Reading a binding site around Trp116: an antibody on an Elusimicrobiota toxin

The chemical problem was a mixed one. The target was a toxin from an unclassified member of the Elusimicrobiota, and the site centered on a loop carrying a large aromatic residue, Trp116, beside Pro117 and Met118. Around that greasy patch lay charges of both signs: Arg28, Lys59, Lys88 and Arg119 on one side of the ledger, Glu62, Glu65, Glu79 and Glu84 on the other. A binder had to cover the tryptophan while placing the right charge against each charged neighbor. The structures discussed here, and every verdict on binding, were computed; nothing was measured at the bench.

Target sequence: MAASRKQVQNFLTNFKKAAQQELSVIPRKINLEFLTQHGLTPKERKEVILGLTVKDYFKGPEGDERAPGPQDIWFFGVEYQYLEIYIKLQLVEEKEESTGTAIKHAKCISFHQAQWPMRYPYEGE

The starting antibody had a heavy and a light chain, each numbered straight through from its own first residue.

Starting design: VH: QVQLQESGAEVMKPGASVKISCKATGYSITSNDIEWMKQRPGGGLEYIGEINPKFGNTYYNEKFKGKATFTADTSSNTAYMQLSSLTSEDSAVYYCARLDESERYWGQGTTLTVSS VL: DIELTQSPATLSVTPGDSVSLSCRASQSVNNRLHWYQQKSHEPPRLLIKYASTLESGIPSRFSGSGSGTDFTLSINSVETEDFGMYFCGQAKSYPPTFGGGTKLEIK

Modelled complex:
């Protein structure tokens, strides 16, 4: 079952807040090659991610309840310069040792061209 | 190392139902969607639909709504497709496939023959 | 649904010949068109992705061209291992759809 529009907006709001501070992109080969192959910069990648809206939502959250910690992955797609980009995002909460304050870390797990079509439940909205 | 193992060939009578299995080895089936495809002899592929095995969400090609039903059993690491009200038009090879971001991994195919 | 029409249905050629296979879409798929090879009793094998990008491990005698609605798969100097079925598939919109195939057979 897809997340509600409100749940997606909540996630994006929280994710973008954390990503403005720092966006960590997992250095997977497919992510690195995508930027090189298409002449995209890390700055452009961050701008695309920060520009996501509910209409770009594909699916999620997906995670394993048996795994420790927040494992929820959210999936988005966006057309940028005629590329349909497959995007996987995760918001991870950790406590800062010195203050005990909860800190949220924005992670991008995937940022590369989609091979298959994605469905966008909220595209017409 | 990653494999999808489909159930063996089936011969069925018209009007029956059949359930084809797709067992994942080398990874957890909850990691990716499982897609199902149909291919008639000498013909092209037809996309039937897909399932998210972790949450049970399904999407069906309109052409196959009411014909195909997807389920998954995460404890056995297996996805299933049930085909109902079989006719000779359902005779085909059926593939399951794991859709990973950059690659598709195919099962070996299950041949279904529907004859009286 | 986006319909893909492949032509010809069958090509009979001698090894060493060069051939072109056509795929036409009923509406634009931009460059979201992939080519597959299928041998008897095997699942499809991806050859060309995004109309013209050769998949890793595929011989350079294969190439693809086109965009929008008209696409071509070319095989330069056909080898005996190339005989089999060739399909195009679009990945622009749901449902993904496929052509009926072109059979490449020995003359």
């Amino acid at each position: 079952m897809a997340a509600s529009r409100k749940q997606v907006q909540n996630f994006l709001t929280n994710f973008k807040k954390a990503a403005q501070q720092e966006l960590s992109v997992i250095p997977r080969k497919i992510n690195l090659e995508f930027l090189t192959q298409h002449g995209l910069t890390p700055k452009e990648r961050k701008e695309v991610i920060l520009g996501l809206t509910v209409k770009d939502y594909f699916k999620g959250p997906e995670g394993d309840e048996r795994a420790p910690g927040p494992q929820d992955i959210w999936f988005f797609g966006v057309e940028y310069q005629y590329l349909e980009i497959y995007i996987k995002l995760q918001l991870v909460e950790e406590k800062e040792e010195s203050t005990g304050t909860a800190i949220k870390h924005a992670k991008c797990i995937s940022f590369h061209q989609a091979q298959w079509p994605m469905r966008y439940p909220y595209e017409g909205e | 190392q990653v494999q999808l193992q489909e159930s063996g060939a089936e011969v069925m009578k018209p009007g029956a139902s059949v359930k084809i299995s797709c067992k994942a080895t080398g990874y957890s089936i909850t990691s990716n969607d499982i897609e199902w495809m149909k291919q008639r002899p000498g013909g092209g592929l037809e996309y039937i639909g897909e399932i998210n095995p972790k949450f049970g969400n399904t999407y069906y090609n309109e052409k196959f709504k009411g014909k195909a039903t997807f389920t998954a059993d995460t404890s056995s690491n297996t996805a299933y497709m049930q085909l109902s009200s079989l006719t000779s038009e359902d005779s085909a090879v059926y593939y399951c496939a794991r859709l990973d971001e950059s690659e598709r991994y195919w099962g070996q195919g299950t041949t279904l023959t529907v004859s009286s | 649904d986006i319909e893909l029409t492949q032509s010809p249905a069958t090509l009979s050629v001698t090894p060493g010949d060069s051939v072109s296979l056509s795929c036409r879409a009923s509406q634009s798929v931009n460059n979201r068109l992939h080519w597959y090879q299928q041998k008897s009793h095997e699942p499809p094998r991806l050859l060309i992705k995004y109309a013209s990008t050769l998949e890793s491990g595929i011989p350079s005698r294969f190439s693809g061209s086109g965009s929008g609605t008209d696409f071509t798969l070319s095989i330069n100097s056909v080898e005996t291992e190339d005989f089999g079925m060739y399909f195009c598939g679009q990945a622009k919109s749901y449902p993904p759809t496929f052509g009926g195939g072109t059979k490449l057979e020995i003359k």

In its modelled complex, heavy Leu99 and Arg104 and light Pro96 and Phe98 lay against the target's Trp116. Heavy Glu101 formed salt bridges with the target's Arg28 and Lys88, heavy Asp33 with Lys59, and heavy Glu50 with Arg119. Light Tyr50 covered the stretch from Gln113 to Gln115. This design was the first reference, and each variant was compared with the reference of its moment.

The first variant carried one swap, N52Y, in the second heavy-chain loop. Heavy Asn52 had been hydrogen-bonded to the target's Glu62. The binder's predicted grip on the target was loosened by the swap, and the reference stayed put. Heavy Tyr52 could not be placed with confidence. Tyrosine is much bulkier than asparagine, so crowding was a plausible reason, though not a demonstrated one.

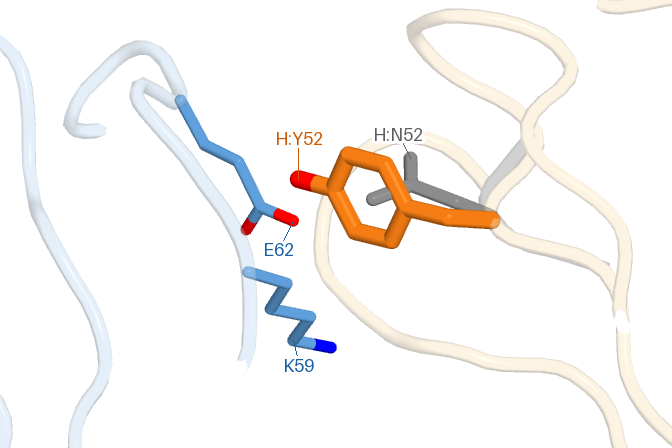
Close-up of heavy N52Y with the target's Lys59 and Glu62; the old side chain is gray, the new one orange and the target's residues blue. Dashes in these pictures mark polar contacts in a single prediction; some don't hold up in repeat predictions, and the text doesn't count them.

The next variant had the swap R104M in the third heavy-chain loop. Heavy Arg104 had been resting its long, charged side chain against the target's Trp116. For binding to the target, R104M was predicted to be highly beneficial, and it was carried forward into the reference. Heavy Met104 still lay against Trp116. Nearby, heavy Ser102 now touched the target's Tyr86 and Ala114 and paired backbone to backbone with Gln115, while heavy Glu101 gave up its packing on Tyr86. The likely reason was polarity: an uncharged, greasy side chain suits an aromatic surface without a charge to keep hydrated.

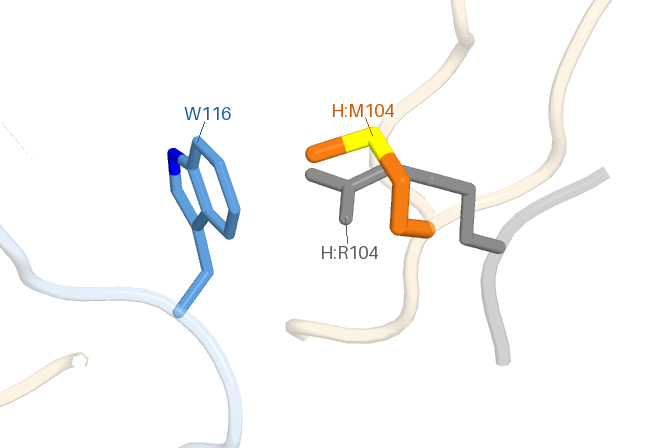
Close-up of heavy R104M with the target's Trp116.

Two swaps then came together: L99I in the heavy chain and Y50K in the light chain. Heavy Leu99 had packed against the target's Trp116. Light Tyr50 had lain over Gln113, Ala114 and Gln115 and hydrogen-bonded to their backbone. Judged against the reference, this variant's predicted hold on the target was far looser, so neither swap was kept. Neither new side chain had a dependable position. Losing the tyrosine's aromatic ring may have mattered, but the pair could not be separated.

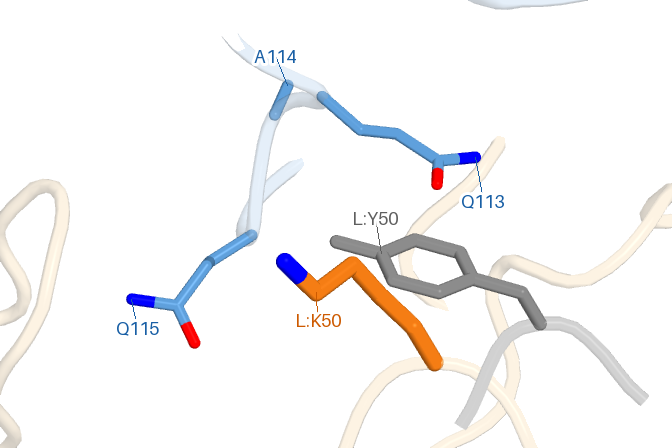
Close-up of light Y50K with the target's Gln113, Ala114 and Gln115.

Light position 50 was changed again, this time by Y50D, together with A91N in the third light-chain loop. The tyrosine had the contacts just described; light Ala91 had only grazed the target's Glu84, Gln115, Trp116 and Pro117. The predicted grip was greatly loosened, and the reference was unchanged. Again, neither replacement could be positioned reliably. Aspartate is small and charged and cannot offer tyrosine's broad ring, a possible reason, but the larger, polar Asn91 may have contributed too.

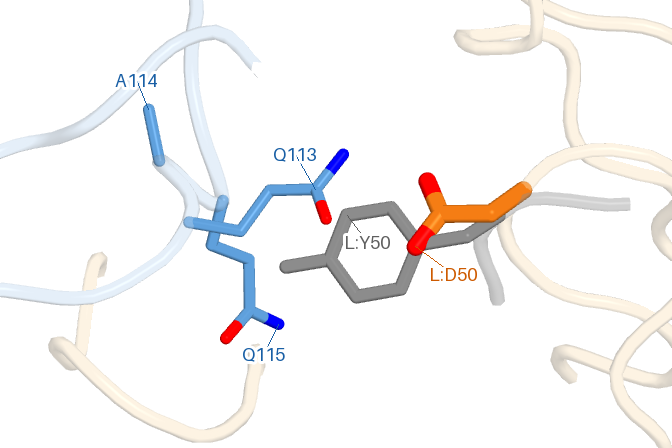
Close-up of light Y50D with the target's Gln113, Ala114 and Gln115.

Another pair followed: L99T in the heavy chain and N30Y in the first light-chain loop. Heavy Leu99 had sat on the target's Trp116, and light Asn30 had made only slight contact with Glu79 and Tyr82. For binding, the pair was predicted to be beneficial, and both swaps joined the reference. Heavy Thr99 still packed on Trp116, and light Tyr30 now packed on the target's Tyr82. Light Asn31 gained a hydrogen bond to Gln113, though light Arg32 lost its salt bridge with Glu84. One aromatic ring meeting another was an attractive explanation, but the result belonged to the pair.

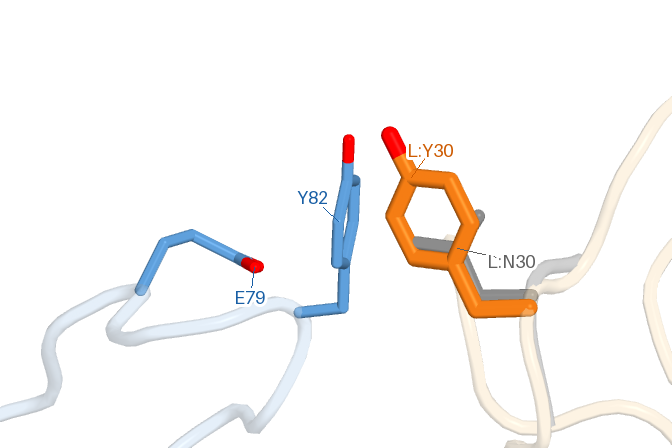
Close-up of light N30Y with the target's Glu79 and Tyr82.

Light Tyr30 was next replaced through Y30E, alongside Y50F in the same chain. Tyr30 had packed on the target's Tyr82; Tyr50 had packed on Gln113 through Gln115 and hydrogen-bonded to the backbone of Gln113. Judged against the reference, the variant's predicted hold was looser, and neither swap was kept. Light Glu30 lay near the target's Glu79, an unfavorable meeting of like charges. Light Phe50 kept the packing but, lacking a hydroxyl, lost the hydrogen bond. Either change could have contributed to the decline.

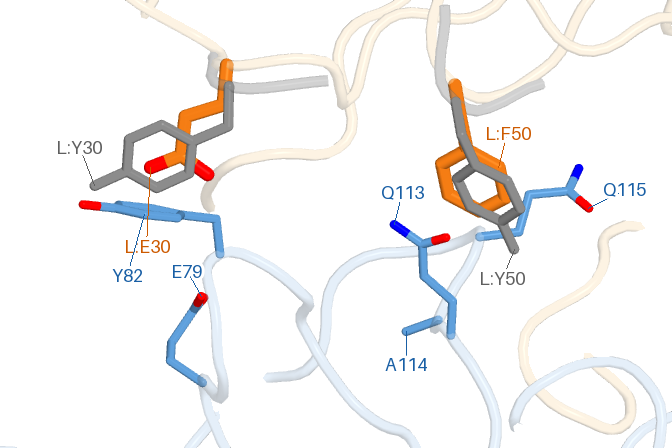
Close-up of light Y50F and Y30E with the target's Glu79, Tyr82, Gln113, Ala114 and Gln115.

The swap S102F tested a tight spot in the third heavy-chain loop. Heavy Ser102 had touched the target's Tyr86 and Ala114 and hydrogen-bonded with the backbone of Gln115 and Trp116. The predicted grip was loosened, and serine stayed in the reference. Heavy Phe102 packed instead on the target's Ile30 and Arg66. Elsewhere, heavy Asp33 lost its salt bridge with Lys59 and heavy Asn52 its hydrogen bond to Glu62. Phenylalanine is far larger than serine and has no hydroxyl, so it probably could not fill the same role.

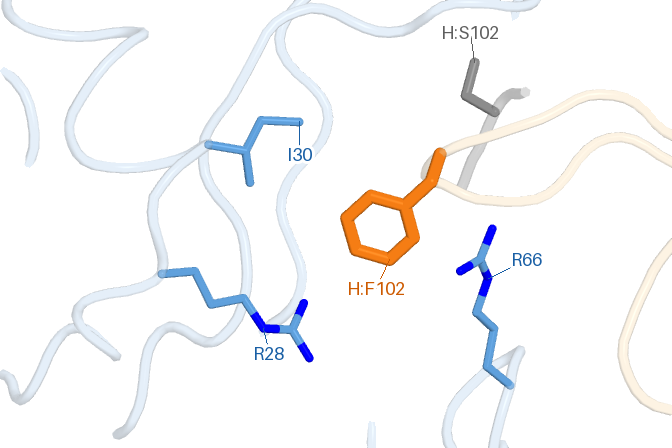
Close-up of heavy S102F, with the old binder laid onto the new pose and the target's Arg28, Ile30 and Arg66 shown.

In the third light-chain loop, P96Y replaced a compact residue that had packed on the target's Trp116 and Pro117. For binding, this swap was predicted to be severely harmful, and proline was retained. Light Tyr96 had no position that could be trusted. Its greater bulk may have been hard to accommodate beside the tryptophan.

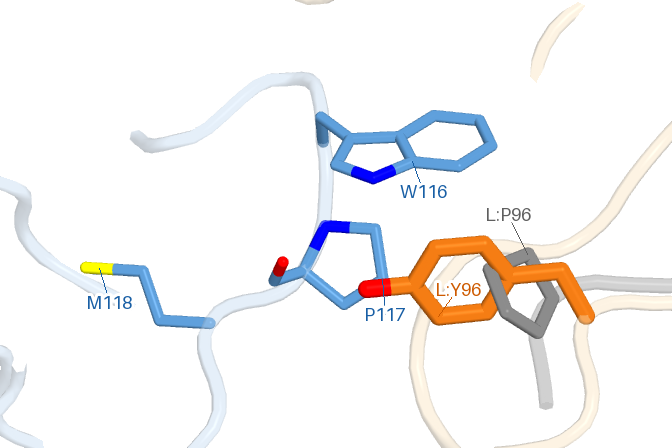
Close-up of light P96Y, with the variant laid onto the earlier design's pose and the target's Trp116, Pro117 and Met118 shown.

K54Y came next, in the second heavy-chain loop. Heavy Lys54 had made only marginal contact with the target's Gly63. Judged against the reference, the variant's predicted hold was firmer, and the swap was carried forward. Heavy Tyr54 packed on Glu62 and hydrogen-bonded to the backbone of Gly63. Heavy Phe55 also reached Ala2, and heavy Asp33 packed on Lys59. Tyrosine probably helped by supplying both a broad surface and a polar hydroxyl.

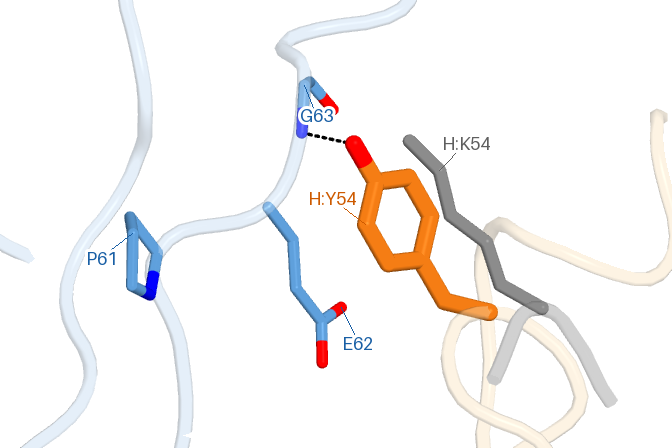
Close-up of heavy K54Y with the target's Pro61, Glu62 and Gly63.

The swap D100E lengthened an acidic side chain in the third heavy-chain loop. Heavy Asp100 had made no lasting contact with the target. The predicted grip stayed about as it was, so the reference did too. Heavy Glu100 made no lasting contact either, and the charge was unchanged, which fits the flat result.

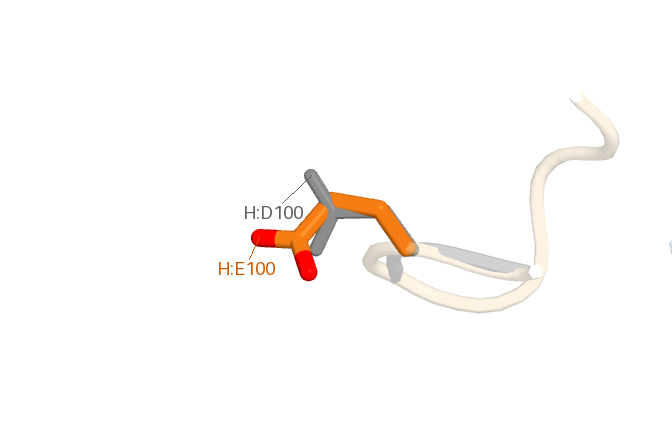
Close-up of heavy D100E, where no target residue lies close enough to be drawn.

Y94F, in the third light-chain loop, removed a hydroxyl. Light Tyr94 had packed on the target's Pro117, Met118 and Arg119 and hydrogen-bonded to the backbone of Pro117. For binding, the swap was predicted to be nearly inconsequential, and tyrosine remained. Light Phe94 still packed on Pro117 and Arg119 without the hydrogen bond, so the retained ring may have done most of the work.

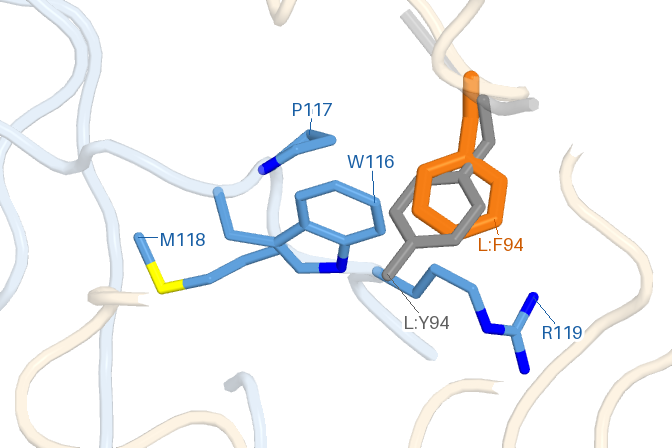
Close-up of light Y94F with the target's Trp116, Pro117, Met118 and Arg119.

T99L restored leucine in the heavy chain, where Thr99 had been packing on the target's Trp116. Judged against the reference, the variant's predicted hold was neither clearly firmer nor looser, and threonine stayed. Heavy Leu99 also packed on Trp116, so either side chain seemed able to cover that surface. This also suggested that the earlier gain from L99T with N30Y had not depended on threonine, which pointed toward light Tyr30 without proving its share.

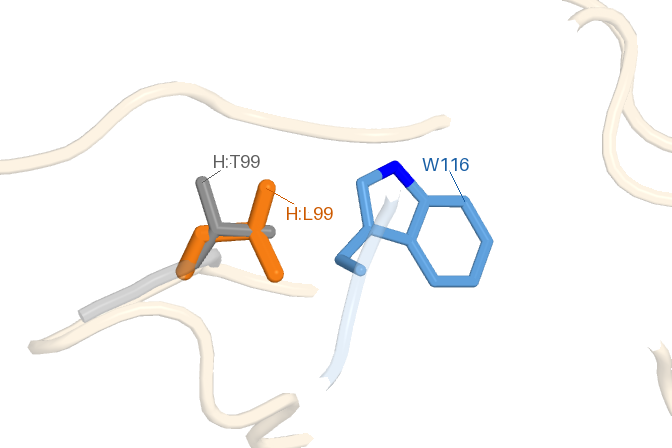
Close-up of heavy T99L with the target's Trp116.

N32Y changed a residue in the first heavy-chain loop. Heavy Asn32 had no steady contact with the target. The predicted grip was nonetheless greatly loosened, and asparagine was kept. Heavy Tyr32 could not be placed with confidence, and the contacts did not explain the size of the loss.

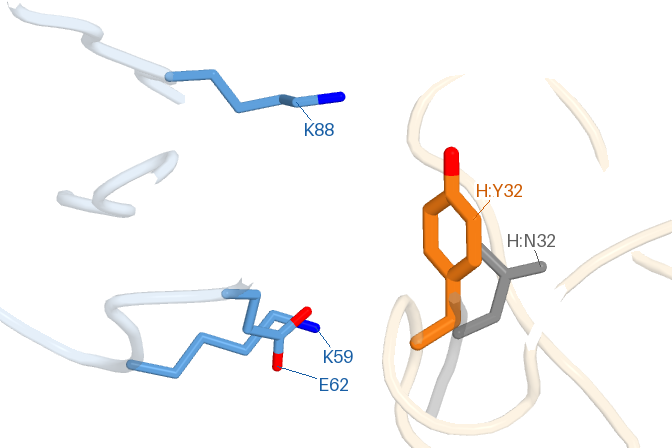
Close-up of heavy N32Y with the target's Lys59, Glu62 and Lys88.

Two familiar swaps, heavy D100E and light Y94F, were then combined. Asp100 still lacked a steady target contact, while Tyr94 had its packing and its hydrogen bond to Pro117's backbone. For binding, the pair was predicted to make little difference, and the reference stood. Glu100 again found no partner; Phe94 kept its packing on Pro117, Met118 and Arg119. Preserved charge at one position and a preserved ring at the other fit that result.

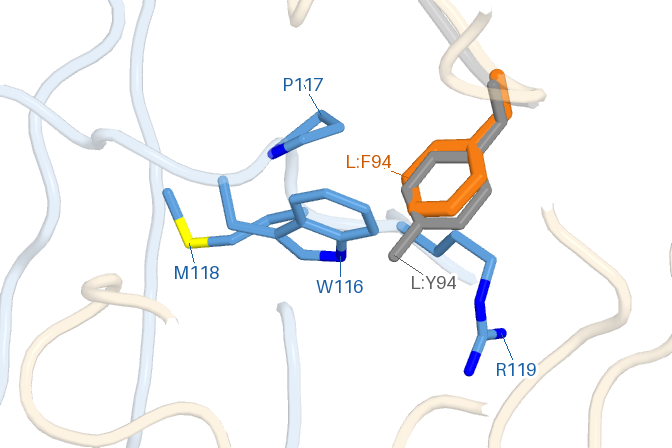
Close-up of light Y94F, from the variant that also carried heavy D100E, with the target's Trp116, Pro117, Met118 and Arg119.

Another variant joined T99L to S102F, both in the heavy chain. Thr99 had packed on the target's Trp116, and Ser102 had held its contacts with Tyr86, Ala114 and the backbone of Gln115 and Trp116. Judged against the reference, the predicted hold was far looser, and neither swap was kept. Leu99 still packed on Trp116, but Phe102 moved to Ile30, and heavy Tyr54 lost its hydrogen bond to Gly63. Since T99L alone had changed little and S102F alone had been unfavorable, the bulky phenylalanine was the likelier cause.

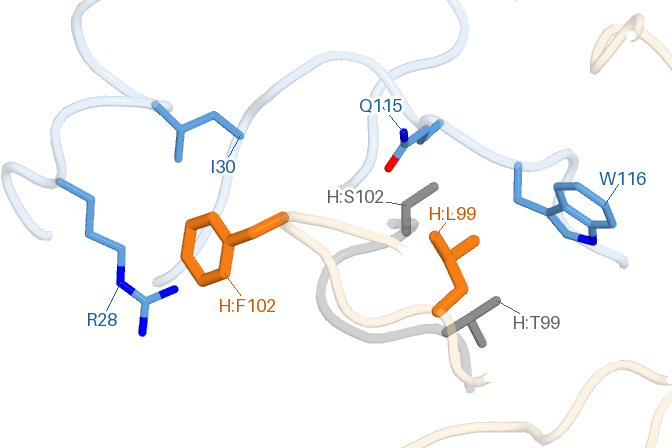
Close-up of heavy S102F and T99L, with the old binder laid onto the new pose and the target's Arg28, Ile30, Gln115 and Trp116 shown.

The best design was therefore the reference carrying heavy K54Y, L99T and R104M and light N30Y. It was predicted to bind far better than the starting antibody.

Final design: VH: QVQLQESGAEVMKPGASVKISCKATGYSITSNDIEWMKQRPGGGLEYIGEINPYFGNTYYNEKFKGKATFTADTSSNTAYMQLSSLTSEDSAVYYCARTDESEMYWGQGTTLTVSS VL: DIELTQSPATLSVTPGDSVSLSCRASQSVYNRLHWYQQKSHEPPRLLIKYASTLESGIPSRFSGSGSGTDFTLSINSVETEDFGMYFCGQAKSYPPTFGGGTKLEIK

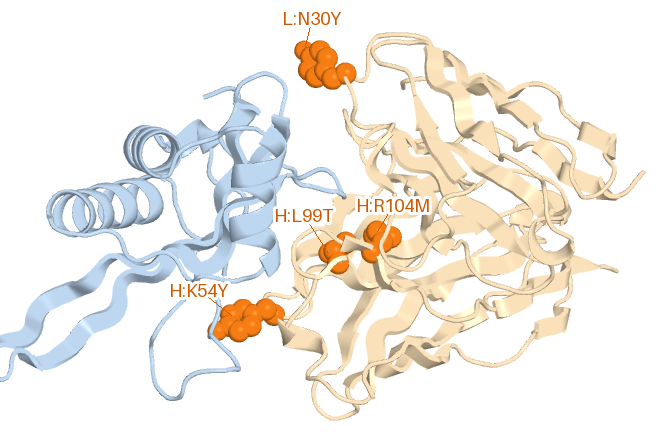
The whole final complex, with the target in pale blue, the binder in pale orange and the side chains that differ from the start as orange spheres.

What did this target want, as far as the predictions could tell? Around Trp116, they favored uncharged packing: methionine over arginine at heavy 104, threonine or leucine at heavy 99, and compact proline rather than tyrosine at light 96. Heavy 102 favored small, polar serine, and phenylalanine there was best avoided. Heavy 54 favored tyrosine over lysine, beside Glu62 and Gly63. Light 30 appeared to favor tyrosine against Tyr82, while glutamate risked repulsion from Glu79, although both changes there were tested in pairs. Light 50 was best left as tyrosine; lysine, aspartate and phenylalanine all appeared in weaker predicted variants, each with a second swap. Light 94 tolerated tyrosine or phenylalanine, and heavy 100 aspartate or glutamate. Heavy 32 and 52 favored asparagine over tyrosine.

The modelled charge pairs also deserved care: heavy Asp33 with Lys59, Glu50 with Arg119, Glu101 with Arg28 and Lys88, and light Arg32 with Glu79. None of those four binder residues was itself swapped, so keeping them was a sensible inference from opposite charges, not a tested rule.